The target was serine acetyltransferase from Staphylococcus xylosus.

Target sequence: MFKFLKRIKDDVNMVFEQDPAARTTLEVITSYAGVHAVWSHLIAHELYKKKKYVLARLISQVTRFFTGIEIHPGAQIGRRLFIDHGMGVVIGETCRIGDNVTIYQGVTLGGTGKERGKRHPDIGDNVLIAAGAKVLGNITINANVNIGANSVVLNSVPSYSTVVGIPGHIVKQDGRRIGKTFDHRNLPDPIYEQLKELEKQLEKTRNGEIQDDYII

Starting minibinder: HMSPEDEQELRDAEIIRAALKFIAANGPLERPVAEVFAELFRRIAASGGRFSKLAREALELLEERAQ

Modelled complex:
Amino acid sequence: MFKFLKRIKDDVNMVFEQDPAARTTLEVITSYAGVHAVWSHLIAHELYKKKKYVLARLISQVTRFFTGIEIHPGAQIGRRLFIDHGMGVVIGETCRIGDNVTIYQGVTLGGTGKERGKRHPDIGDNVLIAAGAKVLGNITINANVNIGANSVVLNSVPSYSTVVGIPGHIVKQDGRRIGKTFDHRNLPDPIYEQLKELEKQLEKTRNGEIQDDYII
Amino acid sequence: HMSPEDEQELRDAEIIRAALKFIAANGPLERPVAEVFAELFRRIAASGGRFSKLAREALELLEERAQ
């Protein structure tokens, strides 16, 4: 009981720190869908740990209906997660999220397959994931990383980095702008060569789907 | 040397390559992840550039698997 009340107080204080529009504790408790989703998830996650999977998933789905935020009951969430606006956020079953993470609307922390095991991202402490960004696969976003809006991040990111773009690439690390690495390692090939390469890659993917029955 | 249009088309090629590499390396995708790639392919297919036909083919492959 007291641990849960302390969690609620800590999360309310976190909202006041993060959102200058928040005026009163009652406003935070009643009107912040991101906080509701996290608190509901604490219950669903306890049921998940007790192997009450159907009930845990039911709670998560009811929460998604009311908040627009889908957190799988298996996700491990640290302290002071701030989900701002929140509509369309998806957090997968094997995600691990650290402390003081900020997630905006439309963010997906998505996984690769239907097989069991670790397949969703790990998010370090003090990470900010801006609106619409997608962080996909069993990768690690290390502490103190900023991910720009609508980025699609497919590879792990070292600490103290800023990532933007599709596919995501580091544009700042340890306070230093990183333009040279992108240009040096990613010089454009002639368009005709890229077209030929991608036609071959698509055919390999198509053949794999026929032979292995992959979904995509 | 390259026009802004050529630069965008090479970025489109990079997107398709990264998506296909991810798909090959990771096997089946959860629906939200598959939809991320489907939306990227739709955008490239609608662009009218030199990679738009390839993106349509990749999208058809995704949609066939969804049936």
């Amino acid at each position: 009981m007291f641990k849960f009340l302390k969690r609620i107080k800590d999360d309310v204080n976190m909202v006041f720190e993060q959102d200058p529009a928040a005026r009163t504790t009652l406003e935070v408790i009643t009107s912040y869908a991101g906080v509701h989703a996290v608190w509901s998830h604490l219950i669903a996650h306890e049921l998940y740990k007790k192997k009450k999977y159907v009930l845990a998933r039911l709670i998560s789905q009811v929460t998604r209906f009311f908040t627009g935020i889908e957190i799988h009951p298996g996700a491990q969430i640290g302290r002071r997660l701030f989900i701002d606006h929140g509509m369309g956020v998806v957090i997968g079953e094997t995600c691990r999220i650290g402390d003081n993470v900020t997630i905006y609307q439309g963010v997906t922390l998505g996984g690769t397959g239907k097989e069991r095991g670790k397949r969703h991202p790990d998010i370090g402490d003090n990470v900010l994931i801006a609106a619409g960004a997608k962080v996909l696969g069993n990768i690690t976003i290390n502490a103190n990383v900023n991910i720009g809006a609508n980025s699609v991040v497919l590879n792990s990111v070292p600490s103290y980095s800023t990532v933007v773009g599709i596919p995501g690439h580091i544009v700042k690390q340890d306070g230093r702008r990183i333009g040279k690495t992108f240009d040096h390692r990613n010089l454009p090939d002639p368009i005709y060569e890229q077209l030929k390469e991608l036609e071959k890659q698509l055919e390999k993917t198509r053949n794999g789907e026929i032979q292995d029955d992959y979904i995509i | 040397h390259m026009s802004p249009e050529d630069e965008q088309e090479l970025r489109d090629a990079e997107i398709i390559r990264a998506a296909l590499k991810f798909i090959a390396a990771n096997g089946p995708l959860e629906r939200p992840v598959a939809e991320v790639f489907a939306e990227l392919f739709r955008r490239i297919a609608a662009s009218g550039g030199r990679f738009s036909k390839l993106a349509r083919e990749a999208l058809e492959l995704l949609e066939e698997r969804a049936q």

All structures and outcomes described here were predicted computationally, and none was measured.

The first trial introduced E9->L/A24->R/A25->D into the binder, and predicted affinity increased. In helix 1, L9 packed against target I191, which the glutamate had only grazed. Where A24 had made no lasting contact, R24 lay along target K204 and E209 and hydrogen-bonded to T205, Q211 and the Q201 backbone. Loop position 25 stayed free of the target. Both the hydrophobic contact and arginine's reach may have helped, and this triple mutant became the current lead.

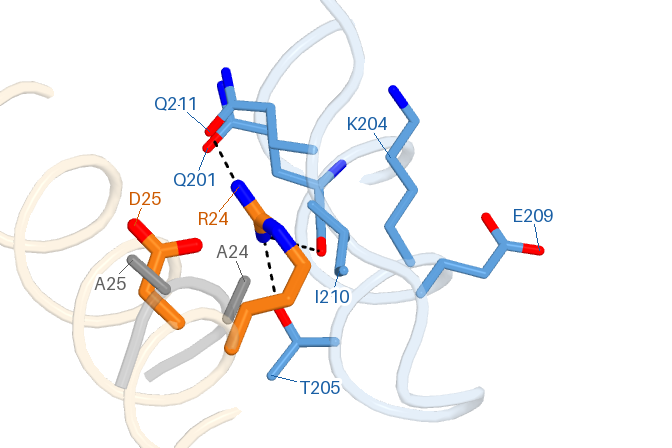
A24->R/A25->D near target Q201, K204, T205 and Q211, with old side chains in gray, new ones in orange and target residues in blue. Only one of the repeated predictions is pictured each time, with dashes for its possible hydrogen bonds; the discussion ignores those that don't recur across predictions.

Next, N26->G/E30->D, in the loop after helix 1, greatly reduced predicted binding. G26 gave up the asparagine's packing against target T112. D30 kept hydrogen bonds to target H120 and the G111 backbone and added one to G113, but lost the salt bridge with R119, presumably because aspartate is shorter. Either loss could have loosened the loop.

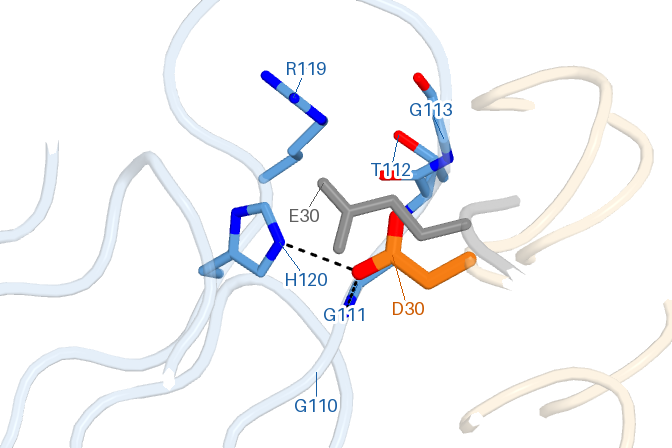
E30->D beside target G111, G113, R119 and H120.

With R11->G/N26->G/E30->D/V33->T, predicted binding was essentially unchanged from the current lead. The loop mutations cost the same main contacts as before, and G11 in helix 1 merely brushed target P167. In helix 2, T33 retained valine's packing against target G111 and L136 and added a hydrogen bond to the G111 backbone. G11, T33 or both apparently offset the loop changes.

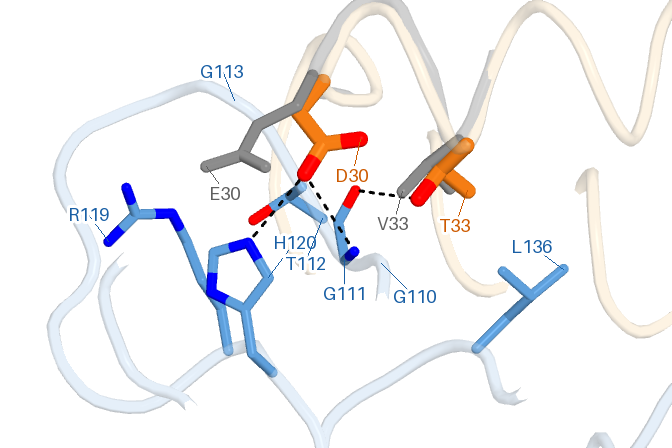
E30->D/V33->T with target G111, R119, H120 and L136.

D6->E/N26->G/V33->T also left predicted affinity about level. Either acid at helix 1 position 6 only skimmed target I191, and G26 again made little contact with target T112. T33 hydrogen-bonded to the target G111 backbone while resting on L136. With both a hydroxyl and a methyl group, threonine seemed suited to this junction of exposed backbone and hydrophobic surface.

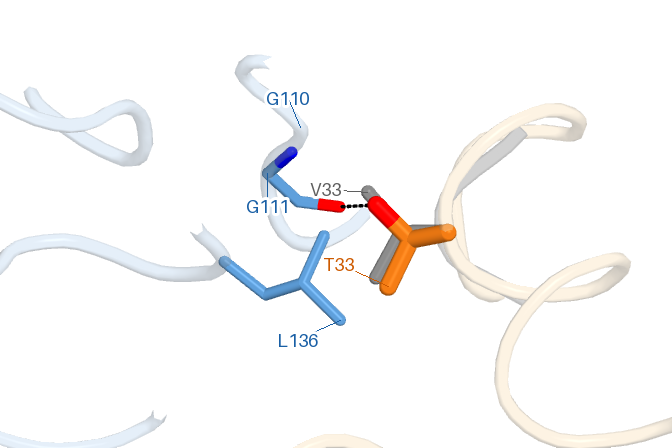
V33->T next to target G110, G111 and L136.

The predicted effect of A18->M/V33->L/V36->P/L54->Y was strongly negative. In the current lead, A18 touched target P167, V33 and V36 shared target L136, and L54 in helix 3 lay against target L198, E199 and L202. The mutant could not be placed reliably, so its contacts were unknown. Proline may have disrupted helix 2, or the larger side chains may have crowded the interface.

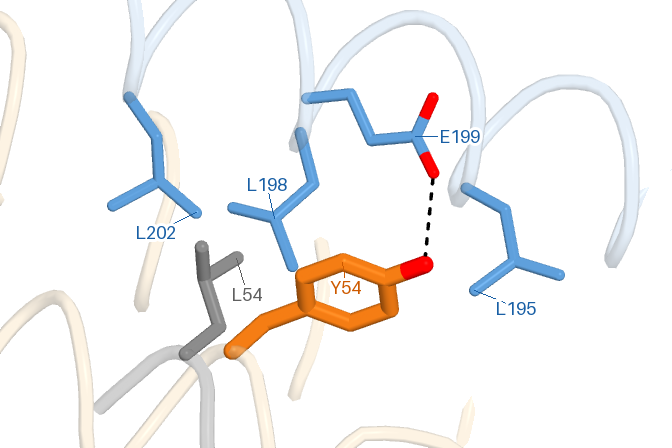
L54->Y with target L195, L198, E199 and L202.

Predicted affinity decreased sharply with E14->V/I16->V/E30->S/R65->Y. The original E14 and I16 had packed against target P167 and L198, respectively, E30 had engaged target G111, R119 and H120, and R65 in helix 3 had hydrogen-bonded to the target T205 backbone. No dependable binding mode emerged. Serine's short reach and lack of charge offered one possible cause, but no mutation could be singled out.

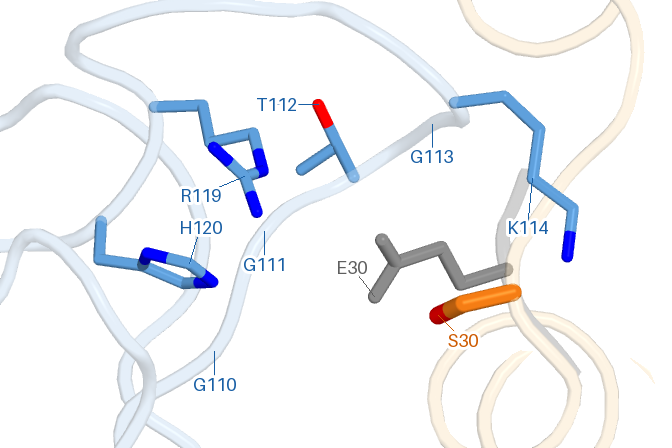
E30->S with target G111, T112, R119 and H120.

The E30->D/V33->T/F41->L trial had a roughly neutral predicted effect. D30 lost the salt bridge to target R119 but kept its hydrogen bonds to G111 and H120, and the new bond from T33 to target G111 perhaps compensated. Neither side chain at position 41, in helix 2, made persistent contact with the target.

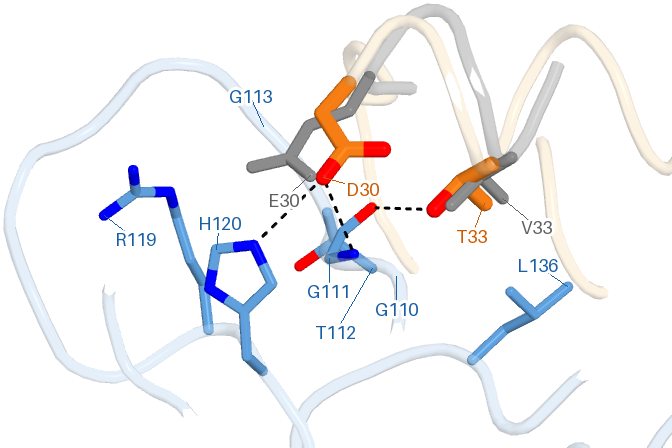
E30->D/V33->T alongside target G111, R119, H120 and L136.

For D6->E/N26->G, predicted binding was much reduced. E6 remained at the fringe of target I191, G26 lost target T112, and binder F22 came away from target L136 and G137. This variant differed from the neutral D6->E/N26->G/V33->T only at position 33, so threonine was beneficial in that background, plausibly through its hydrogen bond to target G111.

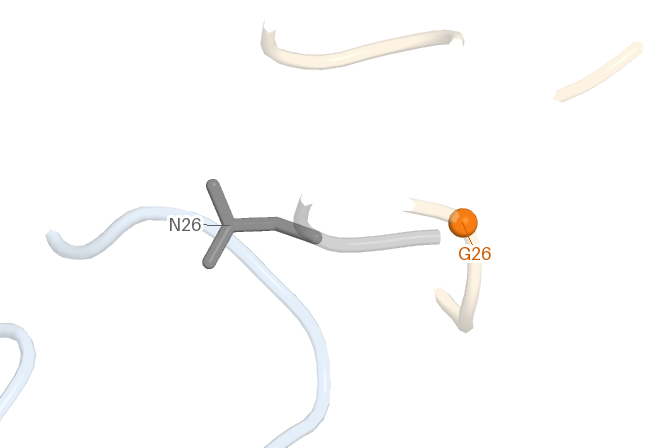
N26->G with the old binder overlaid on the new pose and no target residue near enough to draw.

N26->G/F51->Y/L54->E produced a large decrease in predicted affinity. F51 and L54 in helix 3 had together covered target I191, L195, L198 and L202, a hydrophobic stripe along one helix. The binder shifted, with Y51 hydrogen-bonding to target E199 and E54 pairing with target R206, while L9 and L10 left target I191. The new polar bonds probably did not repay the lost burial, although G26 also weakened contact with target T112.

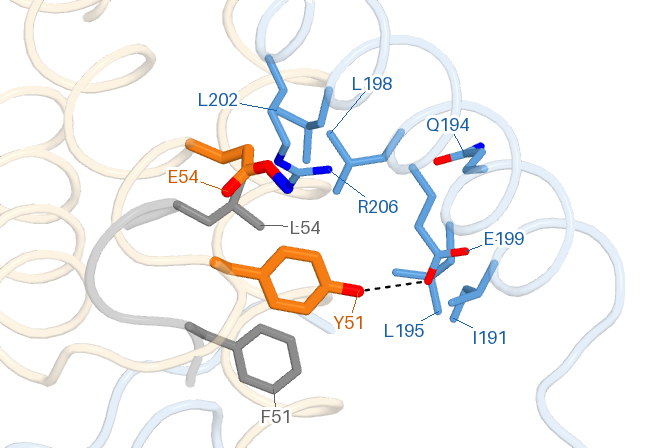
F51->Y/L54->E along target I191, L195, L198, E199, L202 and R206.

E30->D/P32->A/F51->Y/L54->E had a negative predicted effect. Y51 kept target I191 and L195 but lost Q194 and L198. E54 sat against target L195 and L198 and near the like-charged E199, a setting likely to be unfavorable for a carboxylate. D30 lacked the bridge to target R119, and A32 in helix 2, like the proline, only grazed target V90 and T108.

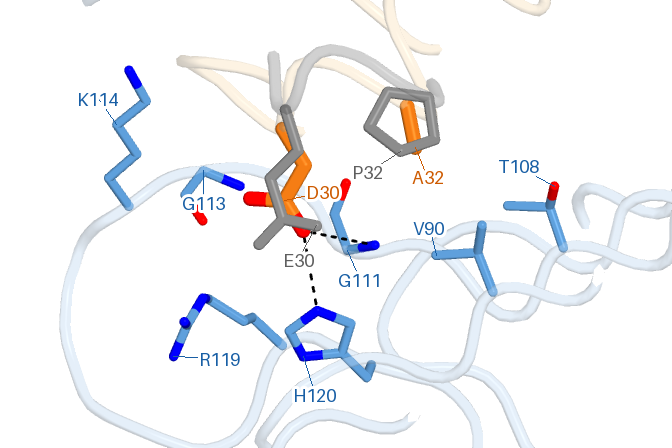
E30->D/P32->A near target V90, T108, G111, R119 and H120.

With D6->E/R11->G/E30->D/V33->T, predicted binding was improved. The longer E6 now packed against target I191, while position 11 had no stable contact before or after. D30 gave up target R119, but D30 and T33 both hydrogen-bonded to the target G111 backbone, and D30 still held target H120. That pair had also appeared in neutral variants, so its contacts did not fully explain the gain. All four mutations were carried into the current lead.

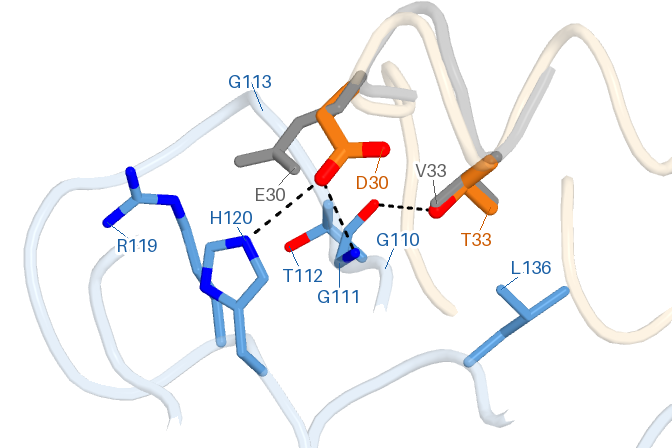
E30->D/V33->T facing target G111, T112, H120 and L136.

L10->Q/D12->Y/E14->Q, all in helix 1, made no appreciable difference to predicted affinity. Q10 preserved leucine's contact with target I191 and added a hydrogen bond to Q194, whereas Q14 loosened the packing against target P167. Position 12 stayed out of the interface. Gains and losses may have cancelled, and the current lead was retained.

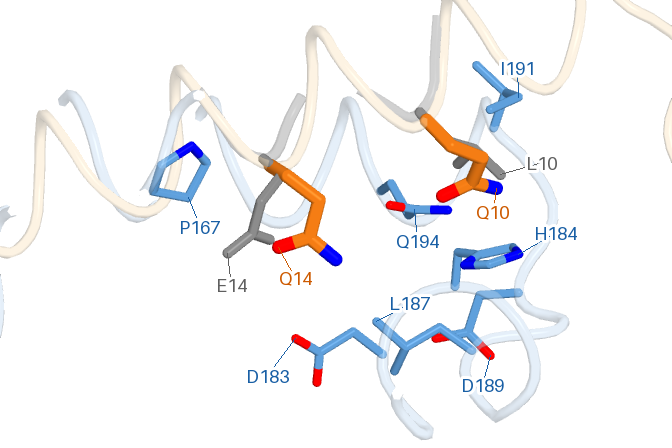
L10->Q/E14->Q near target P167, I191 and Q194.

Predicted binding was severely reduced by R24->Y/T33->W/F51->L/L61->S, and the binder's placement became uncertain. R24, F51 and L61 had contacted the target helix between I191 and R206, and T33 had bridged target G111 and L136. Tryptophan may have been too bulky for the latter site, but disturbing both regions at once left the cause unresolved.

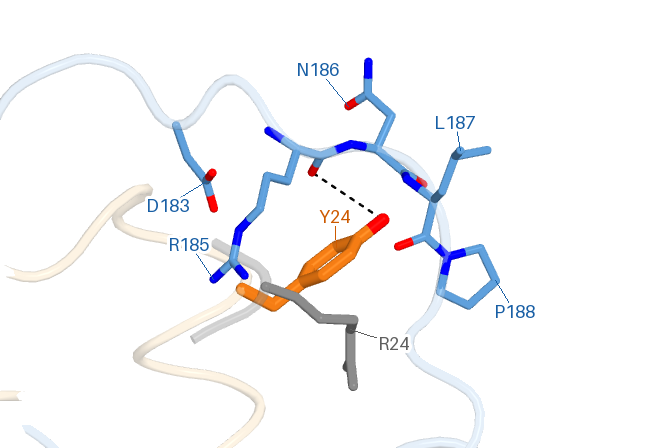
R24->Y with the old binder superimposed on the new pose, near target D183, R185, N186, L187 and P188.

The pair N26->G/F41->L increased predicted affinity. G26 exchanged packing against target T112 for a glancing contact with K114, and L41, like the phenylalanine, made no consistent target contact. Elsewhere, E7 gained target F182, E14 a hydrogen bond to target N155, and I15 target P167, although other contacts were lost. The mutated residues' own contacts did not explain the result; a subtle adjustment of the binder's fold was one possibility. Both mutations joined the current lead.

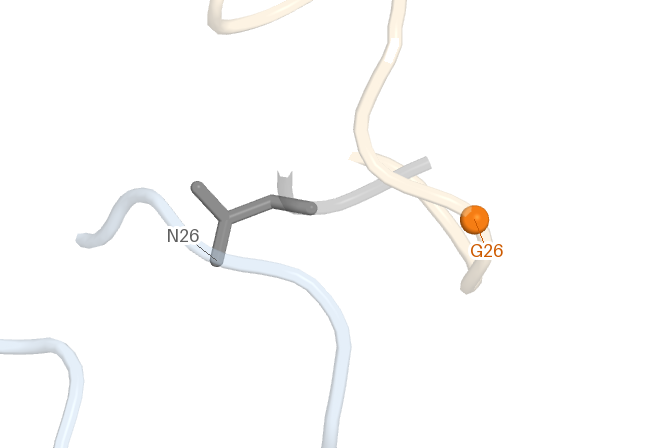
N26->G with the old binder laid over the new pose and no target residue within drawing distance.

R24->Q/G26->Q/D30->E decreased predicted affinity. Q24 kept the hydrogen bond to target T205 but lost Q201 and K204, while Q26 found target D212. E30 restored the salt bridge to target R119 but lacked aspartate's hydrogen bonds to G111 and H120. The new interactions seemingly did not make up for those lost at positions 24 and 30.

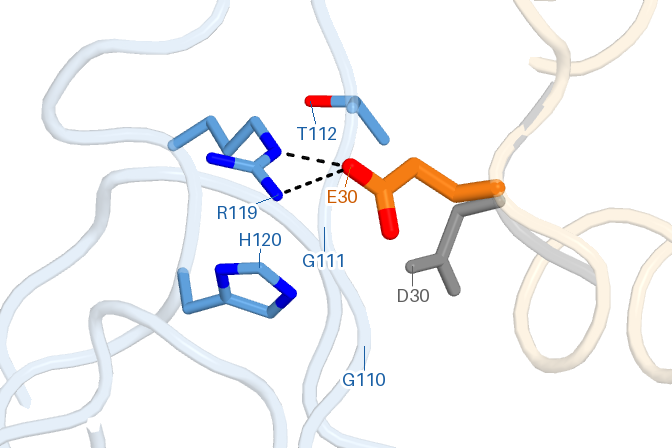
D30->E beside target G111, R119 and H120.

For F37->Y/F51->Y, the predicted effect was negative. Y37 in helix 2 rested on target L136, as phenylalanine had. Y51 hydrogen-bonded to the target I191 backbone and retained L195 and L198, but no longer packed against I191 or Q194. The cost of placing a hydroxyl on hydrophobic surface could have applied at either position.

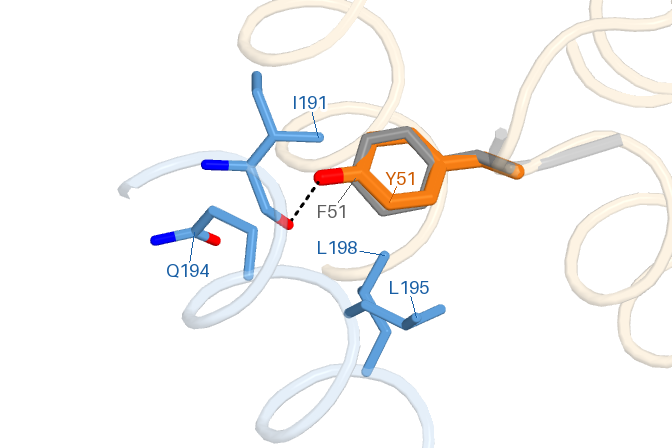
F51->Y among target I191, Q194, L195 and L198.

L10->E/D25->G/L29->D reduced predicted binding. E10 lost leucine's packing against target P190 and I191. In the loop, D25 had by now settled against target G113 and K114, hydrogen-bonding to the G113 backbone, whereas G25 made only a backbone bond to target K114. D29 replaced a non-contacting leucine with a negative charge near target E115. Lost packing and repulsion were both plausible contributors.

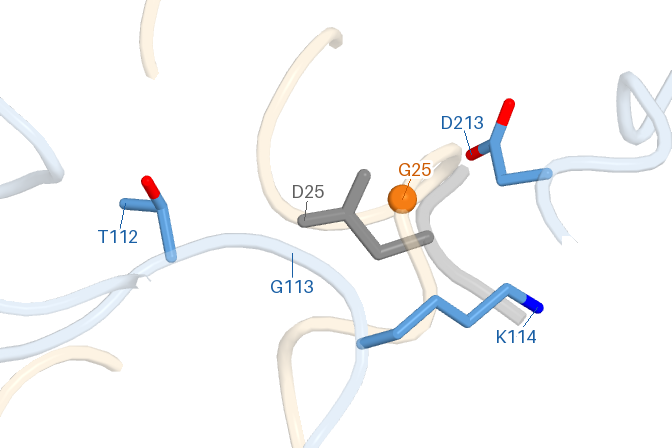
D25->G near target T112, G113, K114 and D213.

The best design overall came from the N26->G/F41->L trial. It differed from the start by D6->E/E9->L/R11->G/A24->R/A25->D/N26->G/E30->D/V33->T/F41->L, with greatly improved predicted binding and a confidently modelled interface.

Final sequence: HMSPEEEQLLGDAEIIRAALKFIRDGGPLDRPTAEVFAELLRRIAASGGRFSKLAREALELLEERAQ

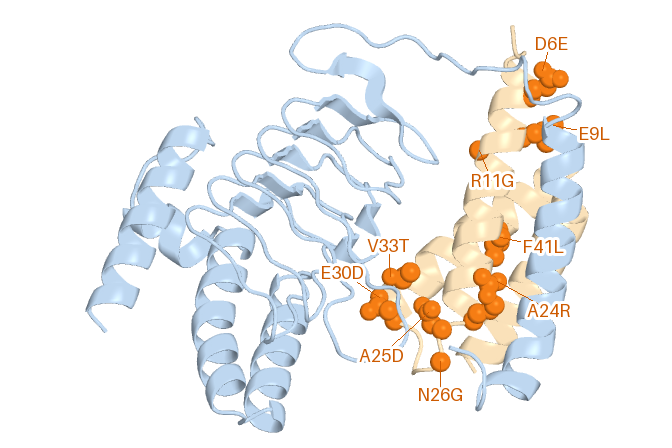
The whole final complex, with the target in pale blue, the binder in pale orange and side chains that differ from the start as orange spheres.

Taken together, the predictions favored hydrophobic cover for the target helix bearing I191, L195, L198 and L202, supplied by binder L9, L10, I16, L20, F51 and L54. Long charged side chains suited its polar end, where binder R24 hydrogen-bonded to target Q201 and T205 and binder E57 paired with target R206. At the target loop around G111 and G113, and at nearby H120, they favored short hydrogen-bonding side chains, namely binder D25, D30 and T33, with nonpolar V36 and F37 covering target L136. Binder G26 and D30 depended on context, appearing in both improved and much poorer variants. The changes to avoid, although tested only in combinations, were tyrosine at binder position 51, acids at positions 10 and 54 or near target E115, replacement of R24, bulky residues at position 33 and proline in the middle of helix 2.